An arginine stood out from one helix of the target, an ArsR-type helix-turn-helix domain, at the site where a nanobody was modelled to bind. Its long side chain offered both a hydrocarbon surface and a positively charged tip that donates hydrogen bonds.

Target sequence: MPDPSPEQPLYEIKANLFKALAHPARIRVLEILSTNGEPTAVSELLTATELEPTLLSQHLGVLKRHHVVTGNRTGNAVFYELAHPKISDLLVIARTFLIDTLGAQREQFDAISSLPPVTPR

Starting nanobody: QVQLVESGGGLVQPGGSLRLSCAASGFTSPILATNWYRQVPGQGLEWVTSILNSGLTLYADSVKGRFTVSRDNPKSTVSLQMNSLKPEDTGVYYCMAFDNAGRGEVHWGQGTQVTVSS

This is the structural model for those sequences.
Amino acid sequence: MPDPSPEQPLYEIKANLFKALAHPARIRVLEILSTNGEPTAVSELLTATELEPTLLSQHLGVLKRHHVVTGNRTGNAVFYELAHPKISDLLVIARTFLIDTLGAQREQFDAISSLPPVTPR
Amino acid sequence: QVQLVESGGGLVQPGGSLRLSCAASGFTSPILATNWYRQVPGQGLEWVTSILNSGLTLYADSVKGRFTVSRDNPKSTVSLQMNSLKPEDTGVYYCMAFDNAGRGEVHWGQGTQVTVSS
């Protein structure tokens, strides 16, 4: 259900989204969900993140309240997935940005060592 | 093991076209992004374009409208169509890709030379 907040500008709404993402554990959960590409059981998330169960539950709650993930119960298990595939794109773009910006400074040094050797053609 | 192999480089006149390919093998999970970079002599490595697993494409301003990246999933290849080539496009073109496996390593091809000259 769209619930526009006519007094809340878009840049504030975007800021709230990024606040929901701004924790290493939540980024890790989203990476796992993105890689799996399908609903993932909480038991699997516990194993993959190695988080304490109460802590994982709190992080999933933050992500769910901000509509970054959805949770569904099937039988005795709860499954989570990304609320929208564009969340995955956001994470990948962030990674490409970090590779370009952080790697660029290191890459002036590391590019010689990480690129293939130059060979005559 | 993971391998990326570029092909399709060569010598072309200004205004001409080339099509580069990047063939991927050995990835154990889905490739999240395939990227093209180029190295011009005397300059650093320059990002050119990316194609994400979703199909989303991104282009550097210097190549927008002239270059098109696409993916052929059955062949595990990414192609870069380069039109209206300029001398400034001369360089070694590298593909780079990553997935979520391992420690988050990126994988580079060996590069293919593109030369735009009269």
């Amino acid at each position: 259900m769209p619930d526009p907040s006519p007094e809340q500008p878009l840049y504030e709404i975007k800021a709230n989204l990024f606040k929901a993402l701004a924790h290493p554990a939540r980024i890790r959960v989203l990476e796992i969900l993105s890689t799996n590409g399908e609903p993932t059981a909480v038991s699997e998330l516990l194993t993959a993140t190695e988080l304490e169960p109460t802590l994982l539950s709190q992080h999933l709650g933050v992500l769910k309240r901000h509509h970054v993930v959805t949770g569904n119960r099937t039988g005795n298990a709860v499954f989570y997935e990304l609320a929208h595939p564009k969340i995955s794109d956001l994470l990948v773009i962030a990674r490409t940005f970090l590779i370009d910006t952080l790697g660029a400074q290191r890459e002036q040094f590391d590019a010689i060592s990480s690129l293939p050797p130059v060979t005559p053609r | 093991q993971v391998q990326l192999v570029e092909s399709g480089g060569g010598l072309v006149q200004p205004g001409g076209s080339l099509r580069l390919s990047c063939a991927a093998s050995g990835f154990t999970s889905p490739i999240l992004a395939t990227n093209w970079y180029r190295q011009v002599p005397g300059q650093g490595l320059e990002w050119v374009t990316s194609i994400l697993n979703s199909g989303l494409t991104l282009y550097a301003d210097s190549v927008k409208g002239r270059f098109t990246v696409s993916r052929d999933n059955p062949k595990s290849t990414v192609s870069l169509q380069m039109n209206s080539l300029k001398p400034e496009d001369t360089g070694v073109y590298y593909c780079m890709a990553f997935d979520n496996a391992g420690r988050g390593e990126v994988h580079w091809g060996q590069g293919t030379q593109v030369t735009v000259s009269s």

Every complex described here was modelled, and every binding outcome was a prediction rather than a measurement. Numbering runs sequentially along each chain, without an antibody scheme.

The arginine was target R95. In the starting model it formed hydrogen bonds to the binder's CDR3 backbone at D99 and G104. Binder L32, L52, M96, F98 and V106 covered a nonpolar strip that included target V92 and I99. Around it, binder Y37, S54 and N100 hydrogen-bonded to target D100, D89 and T35, respectively. Each trial was compared with the baseline, the best design up to that point.

## Trial 1: S29R/N53R

The substitutions S29R in CDR1 and N53R in CDR2 were predicted to be helpful. Neither original residue had held a steady contact. R29 now lay against target T35, while R53 only grazed target G37, suggesting that long side chains could reach the rim of the site.

The binder also shifted. Its L58 met target I93, its A101 backbone bonded to target T35, and a backbone hydrogen bond to target R95 passed from D99 to N100. Neither arginine could be credited alone, and both entered the baseline.

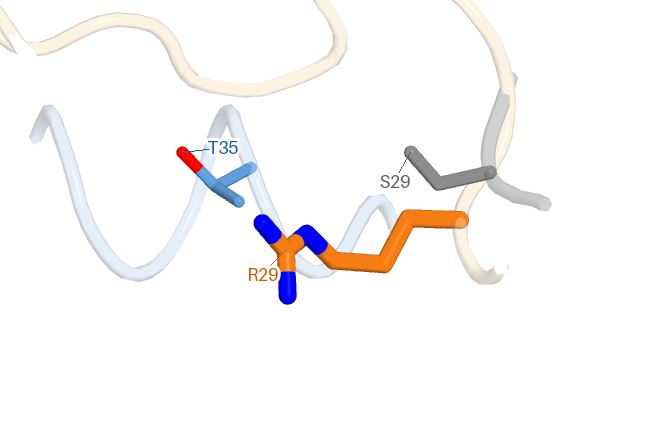
Binder S29R is shown beside target T35, with the old side chain gray, the new one orange and target residues blue. Each close-up shows one of several predicted models, with close polar atoms joined by dashes; the description keeps to bonds found in a majority of the models.

## Trial 2: G102N/V106K

G102N/V106K, both in CDR3, came out far behind in the prediction. The G102 backbone had bonded to target R95, and V106 had brushed R95 and I99. The variant could not be placed reliably, so its contacts were unknown. Losing glycine's flexibility or bringing a positive lysine near R95 could each have been costly.

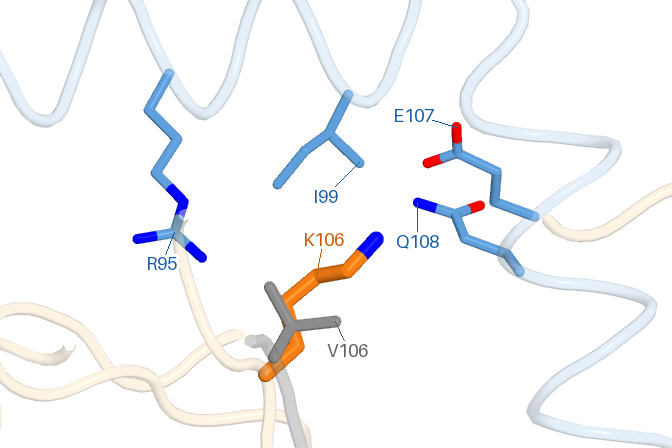
Binder V106K is shown with target R95, I99, E107 and Q108.

## Trial 3: L32Y/M96H

Combining L32Y in CDR1 with M96H in CDR3 was computed to be highly unfavorable. L32 had rested on target V92 and M96 on target I99, each a match between nonpolar side chains. No dependable binding arrangement emerged afterward. Rigid rings carrying polar groups may have suited this strip poorly, though their effects were not separated.

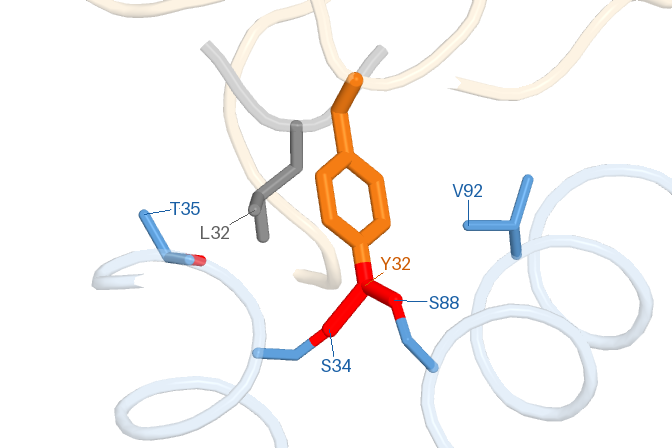
Binder L32Y is shown with target S34, T35, S88 and V92.

## Trial 4: L52F/F98W

L52F in CDR2 together with F98W in CDR3 was far inferior by the score. L52 had fitted against target D89, V92 and I93, and F98 against V92 and R95. Both replacements were hydrophobic but larger, and the model no longer settled on a trustworthy complex. Crowding around V92 was one plausible cause.

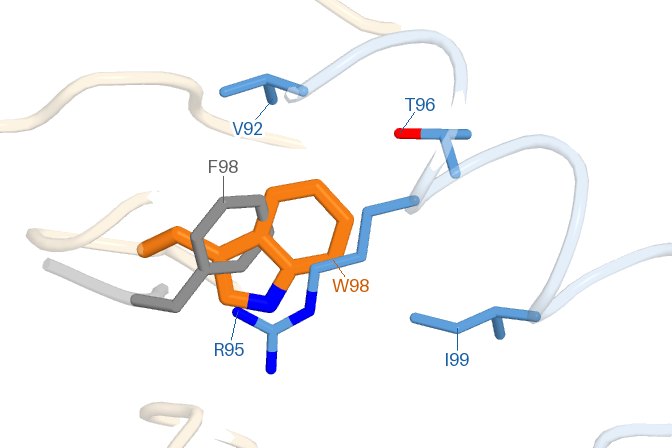
Binder F98W is shown with target V92, R95, T96 and I99.

## Trial 5: G102N

On its own, G102N was predicted to be very harmful. The glycine had bonded to target R95 through its backbone, and with asparagine the binder's placement became uncertain. Glycine allows backbone angles that other residues adopt less easily, so the loop probably needed that freedom or the lack of a side chain. This substitution was enough to account for trial 2, leaving the effect of V106K unknown.

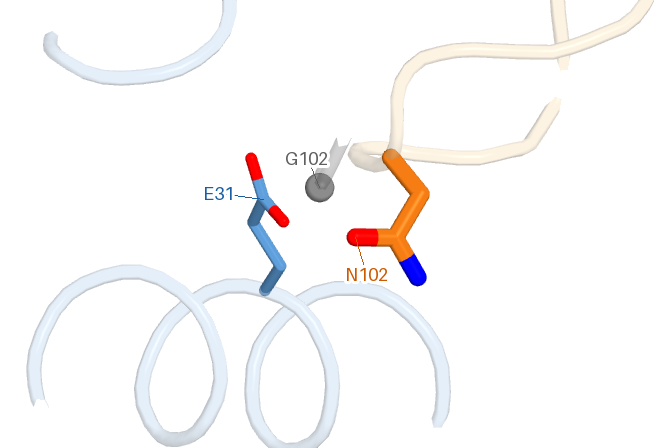
Binder G102N is shown near target E31.

## Trial 6: G102N/E105V

Pairing G102N with E105V, also in CDR3, left the design far behind in the prediction. Before the change, G102 had its backbone bond to target R95 and E105 lightly touched the same residue. Again no reliable complex formed in the model. Valine did not rescue G102N, and little else could be learned about it.

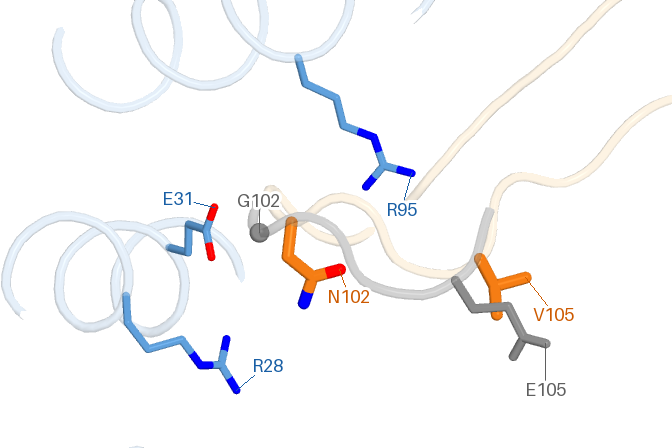
Binder G102N/E105V is shown with target R28, E31 and R95.

## Trial 7: R103E

The CDR3 charge reversal R103E was computed to be favorable. Both the arginine and the glutamate made only glancing contact with target R95, so no new bond explained the gain. Charges act over a distance, however, and exchanging a positive neighbor of R95 for a negative one plausibly relieved repulsion. E103 joined the baseline.

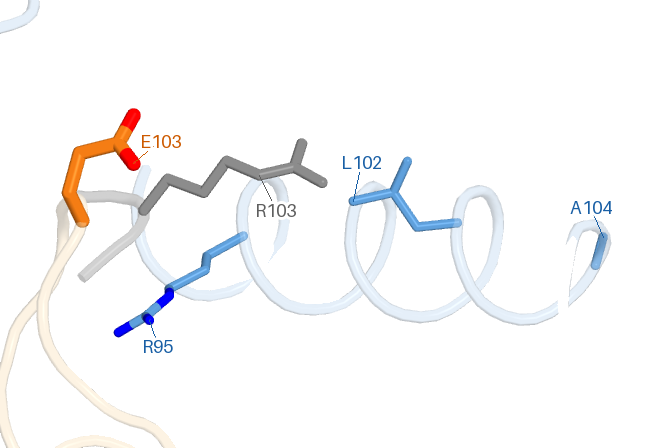
Binder R103E is shown with target R95, L102 and A104.

## Trial 8: S50N/N100M

S50N in CDR2 with N100M in CDR3 was predicted to be harmless, though no better than the baseline. Position 50 lost a faint contact with target T96, and binder L56 came to rest on target D89. M100 kept both of the asparagine's interactions, packing against target T35 and bonding to R95. That bond used the backbone, which probably allowed the side chain to vary. The pair was not kept.

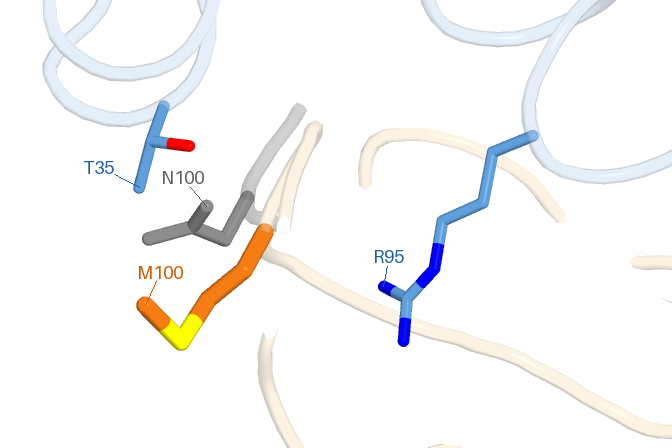
Binder N100M is shown with target T35 and R95.

## Trial 9: L56A/V106F

L56A in CDR2 plus V106F in CDR3 was inferior by the score. Alanine gave up the leucine's light touch on target I93. Where valine had skimmed target R95 and I99, F106 pressed against both, reached Q105 and Q108, and made a backbone hydrogen bond to Q108. Binder W108 also met target F109, but binder L52 lost V92. New contacts at the edge may not have repaid a loss at the center, although either substitution could have been responsible.

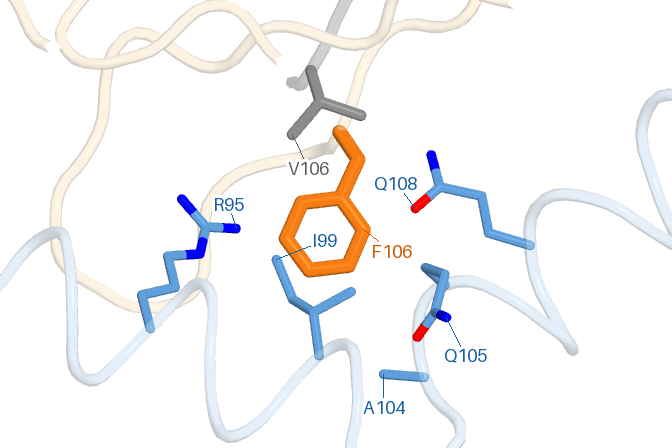
Binder V106F is shown with target R95, I99, A104, Q105 and Q108.

## Trial 10: E105P

With E105P in CDR3, the design came out ahead in the prediction. Glutamate and proline alike scarcely touched target R95, so the contacts did not explain the result. Proline restricts the backbone, and it may have steadied the loop next to binder G104, which bonded to R95. P105 was carried into the baseline.

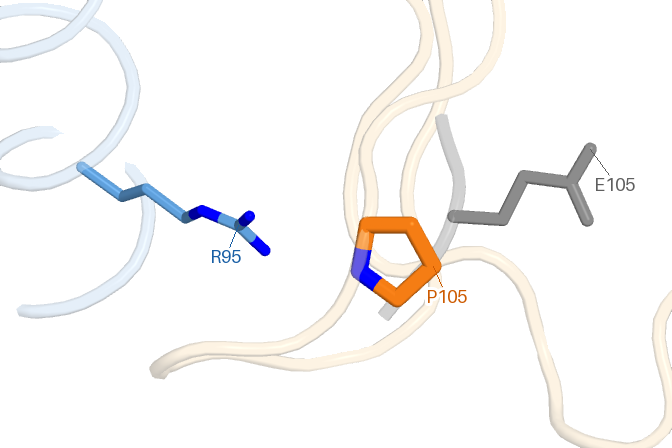
Binder E105P is shown beside target R95.

## Trial 11: L58V

The CDR2 substitution L58V was computed to be roughly neutral. Leucine had reached target I93, whereas the shorter valine made no lasting contact. That interaction apparently contributed little, perhaps because binder L52 also covered I93. The baseline retained leucine.

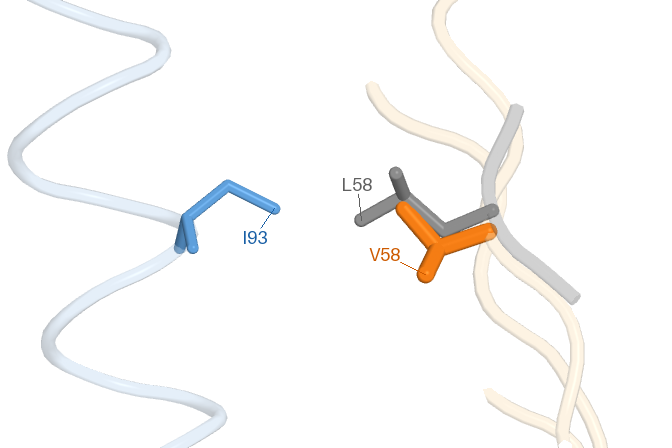
Binder L58V is shown near target I93.

## Trial 12: L32T/V106R

L32T/V106R was predicted to be strongly harmful. T32 still met target V92, though threonine offers less nonpolar surface than leucine. R106 packed against target I99, which valine had only brushed, but put its positive charge close to target R95. The binder moved, with R53 bonding to the backbone of target S34 and L52 leaving I93. Charge repulsion was a likely contributor, but poorer packing at position 32 could also have mattered.

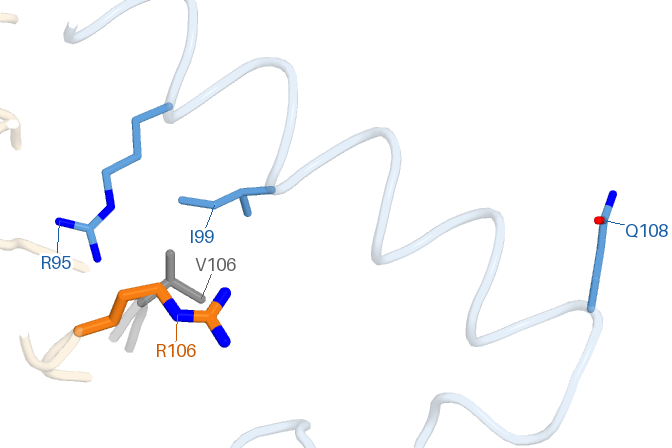
Binder V106R is shown with target R95, I99 and Q108.

## Trial 13: N100W/E103W

The two CDR3 tryptophans of N100W/E103W were far inferior by the score. W100 preserved the contact with target T35 and the backbone bond to R95, while W103 lost the glutamate's slight contact with R95. The binder's position changed as well. Removing the negative charge favored in trial 7, or adding so much bulk to the loop, may have caused the decline.

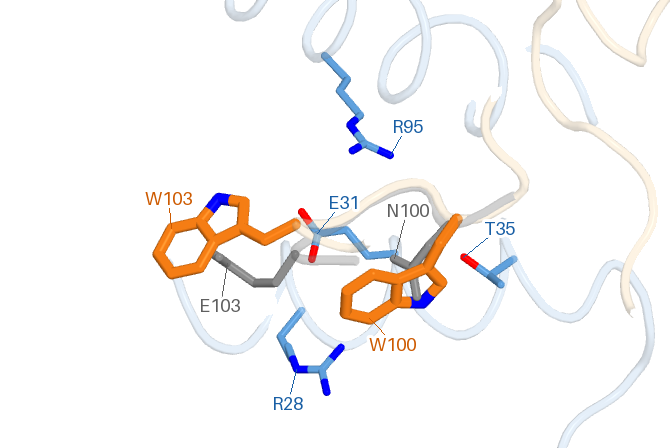
Binder N100W/E103W is shown with target R28, E31, T35 and R95.

## Trial 14: F98H

F98H alone was computed to be very unfavorable. Histidine kept the phenylalanine's contacts with target V92 and R95 and added hydrogen bonds to R95 and T96. As the binder shifted, its L32 reached target S34, its S54 backbone bonded to D89, and its N100 gained a bond to R95. Binder Y37, however, stopped packing against target D100. Polar groups must shed water to enter an interface, so the added bonds probably failed to compensate for replacing a nonpolar ring.

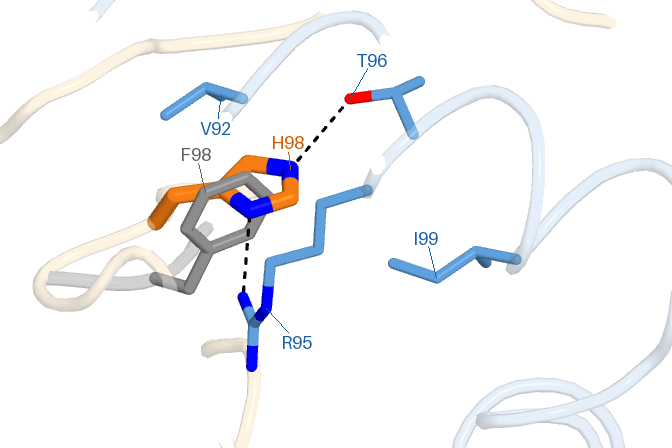
Binder F98H is shown with target V92, R95, T96 and I99.

## Trial 15: L32F

L32F came out behind in the prediction. The ring kept the leucine's contact with target V92 and extended to S34 and T35. The binder repositioned, bringing its W47 onto target D100 and taking L58 off I93. Since losing the L58 contact had cost little in trial 11, the likelier problem was that the larger ring disturbed the overall fit.

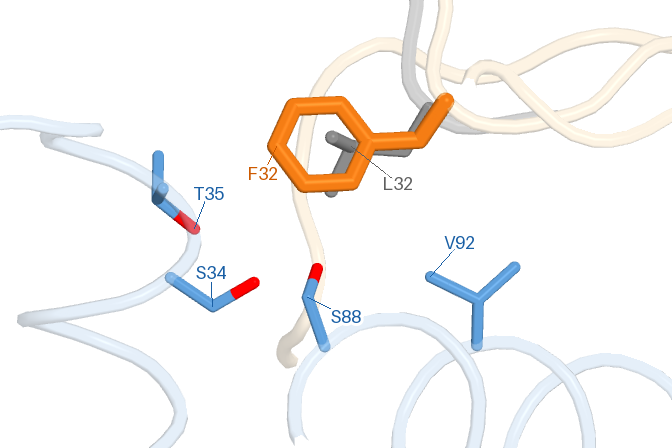
Binder L32F is shown with target S34, T35, S88 and V92.

## Trial 16: F98Y/G104P

F98Y/G104P, both in CDR3, was predicted to be severely harmful. Y98 stayed against target R95 but lost V92. P104 lay against target I112, without the glycine's backbone bond to R95. In the displaced complex, binder R53 bonded to the target S34 backbone and binder W108 met L115. Meanwhile binder L32 left V92, and Y37 lost both its packing and its hydrogen bond with D100. The added hydroxyl, the stiffened backbone or both may have unseated these central contacts.

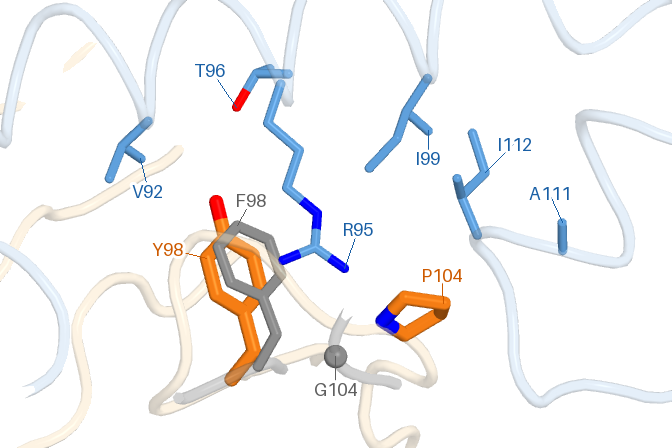
Binder F98Y/G104P is shown with target V92, R95, T96, I99, A111 and I112.

## What the target wanted

The best design was the baseline set in trial 10, carrying S29R/N53R/R103E/E105P. It came out far ahead of the starting nanobody in the prediction, with a confidently modelled interface.

Final nanobody: QVQLVESGGGLVQPGGSLRLSCAASGFTRPILATNWYRQVPGQGLEWVTSILRSGLTLYADSVKGRFTVSRDNPKSTVSLQMNSLKPEDTGVYYCMAFDNAGEGPVHWGQGTQVTVSS

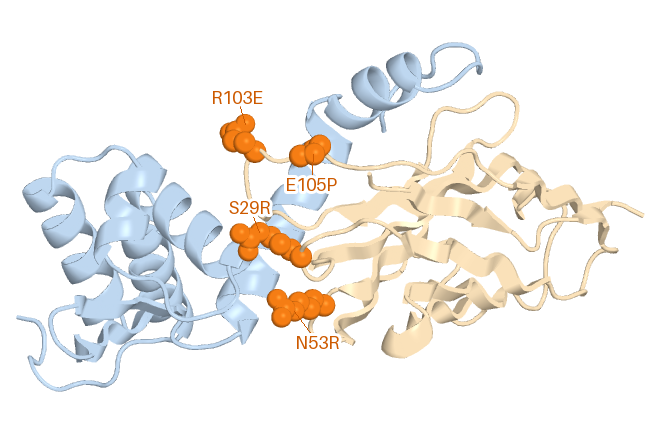
The whole final complex is shown with the target pale blue, the binder pale orange and the side chains that differ from the start as orange spheres.

The predictions favored a CDR3 that met target R95 with its backbone at binder positions 100, 102 and 104. Glycine was preferred at 102, and probably at 104, with glutamate at 103 and proline at 105. Position 100 tolerated methionine as well as asparagine.

For target V92, I93 and I99, the predictions favored the existing nonpolar side chains of binder L32, L52, M96 and F98, with the clearest evidence at 32 and 98. Binder L58 mattered less. Polar contacts framed this strip: binder R29 and the A101 backbone bonded to target T35, S54 to D89, and Y37 to D100 and Q105, where binder W108 also packed. R53 came in with R29 and had no clear role of its own.

The predictions argued against larger or more polar residues around target V92, against positive charge near R95 and against replacing the CDR3 glycines. Extra contacts often accompanied a worse predicted outcome when the central fit was disturbed.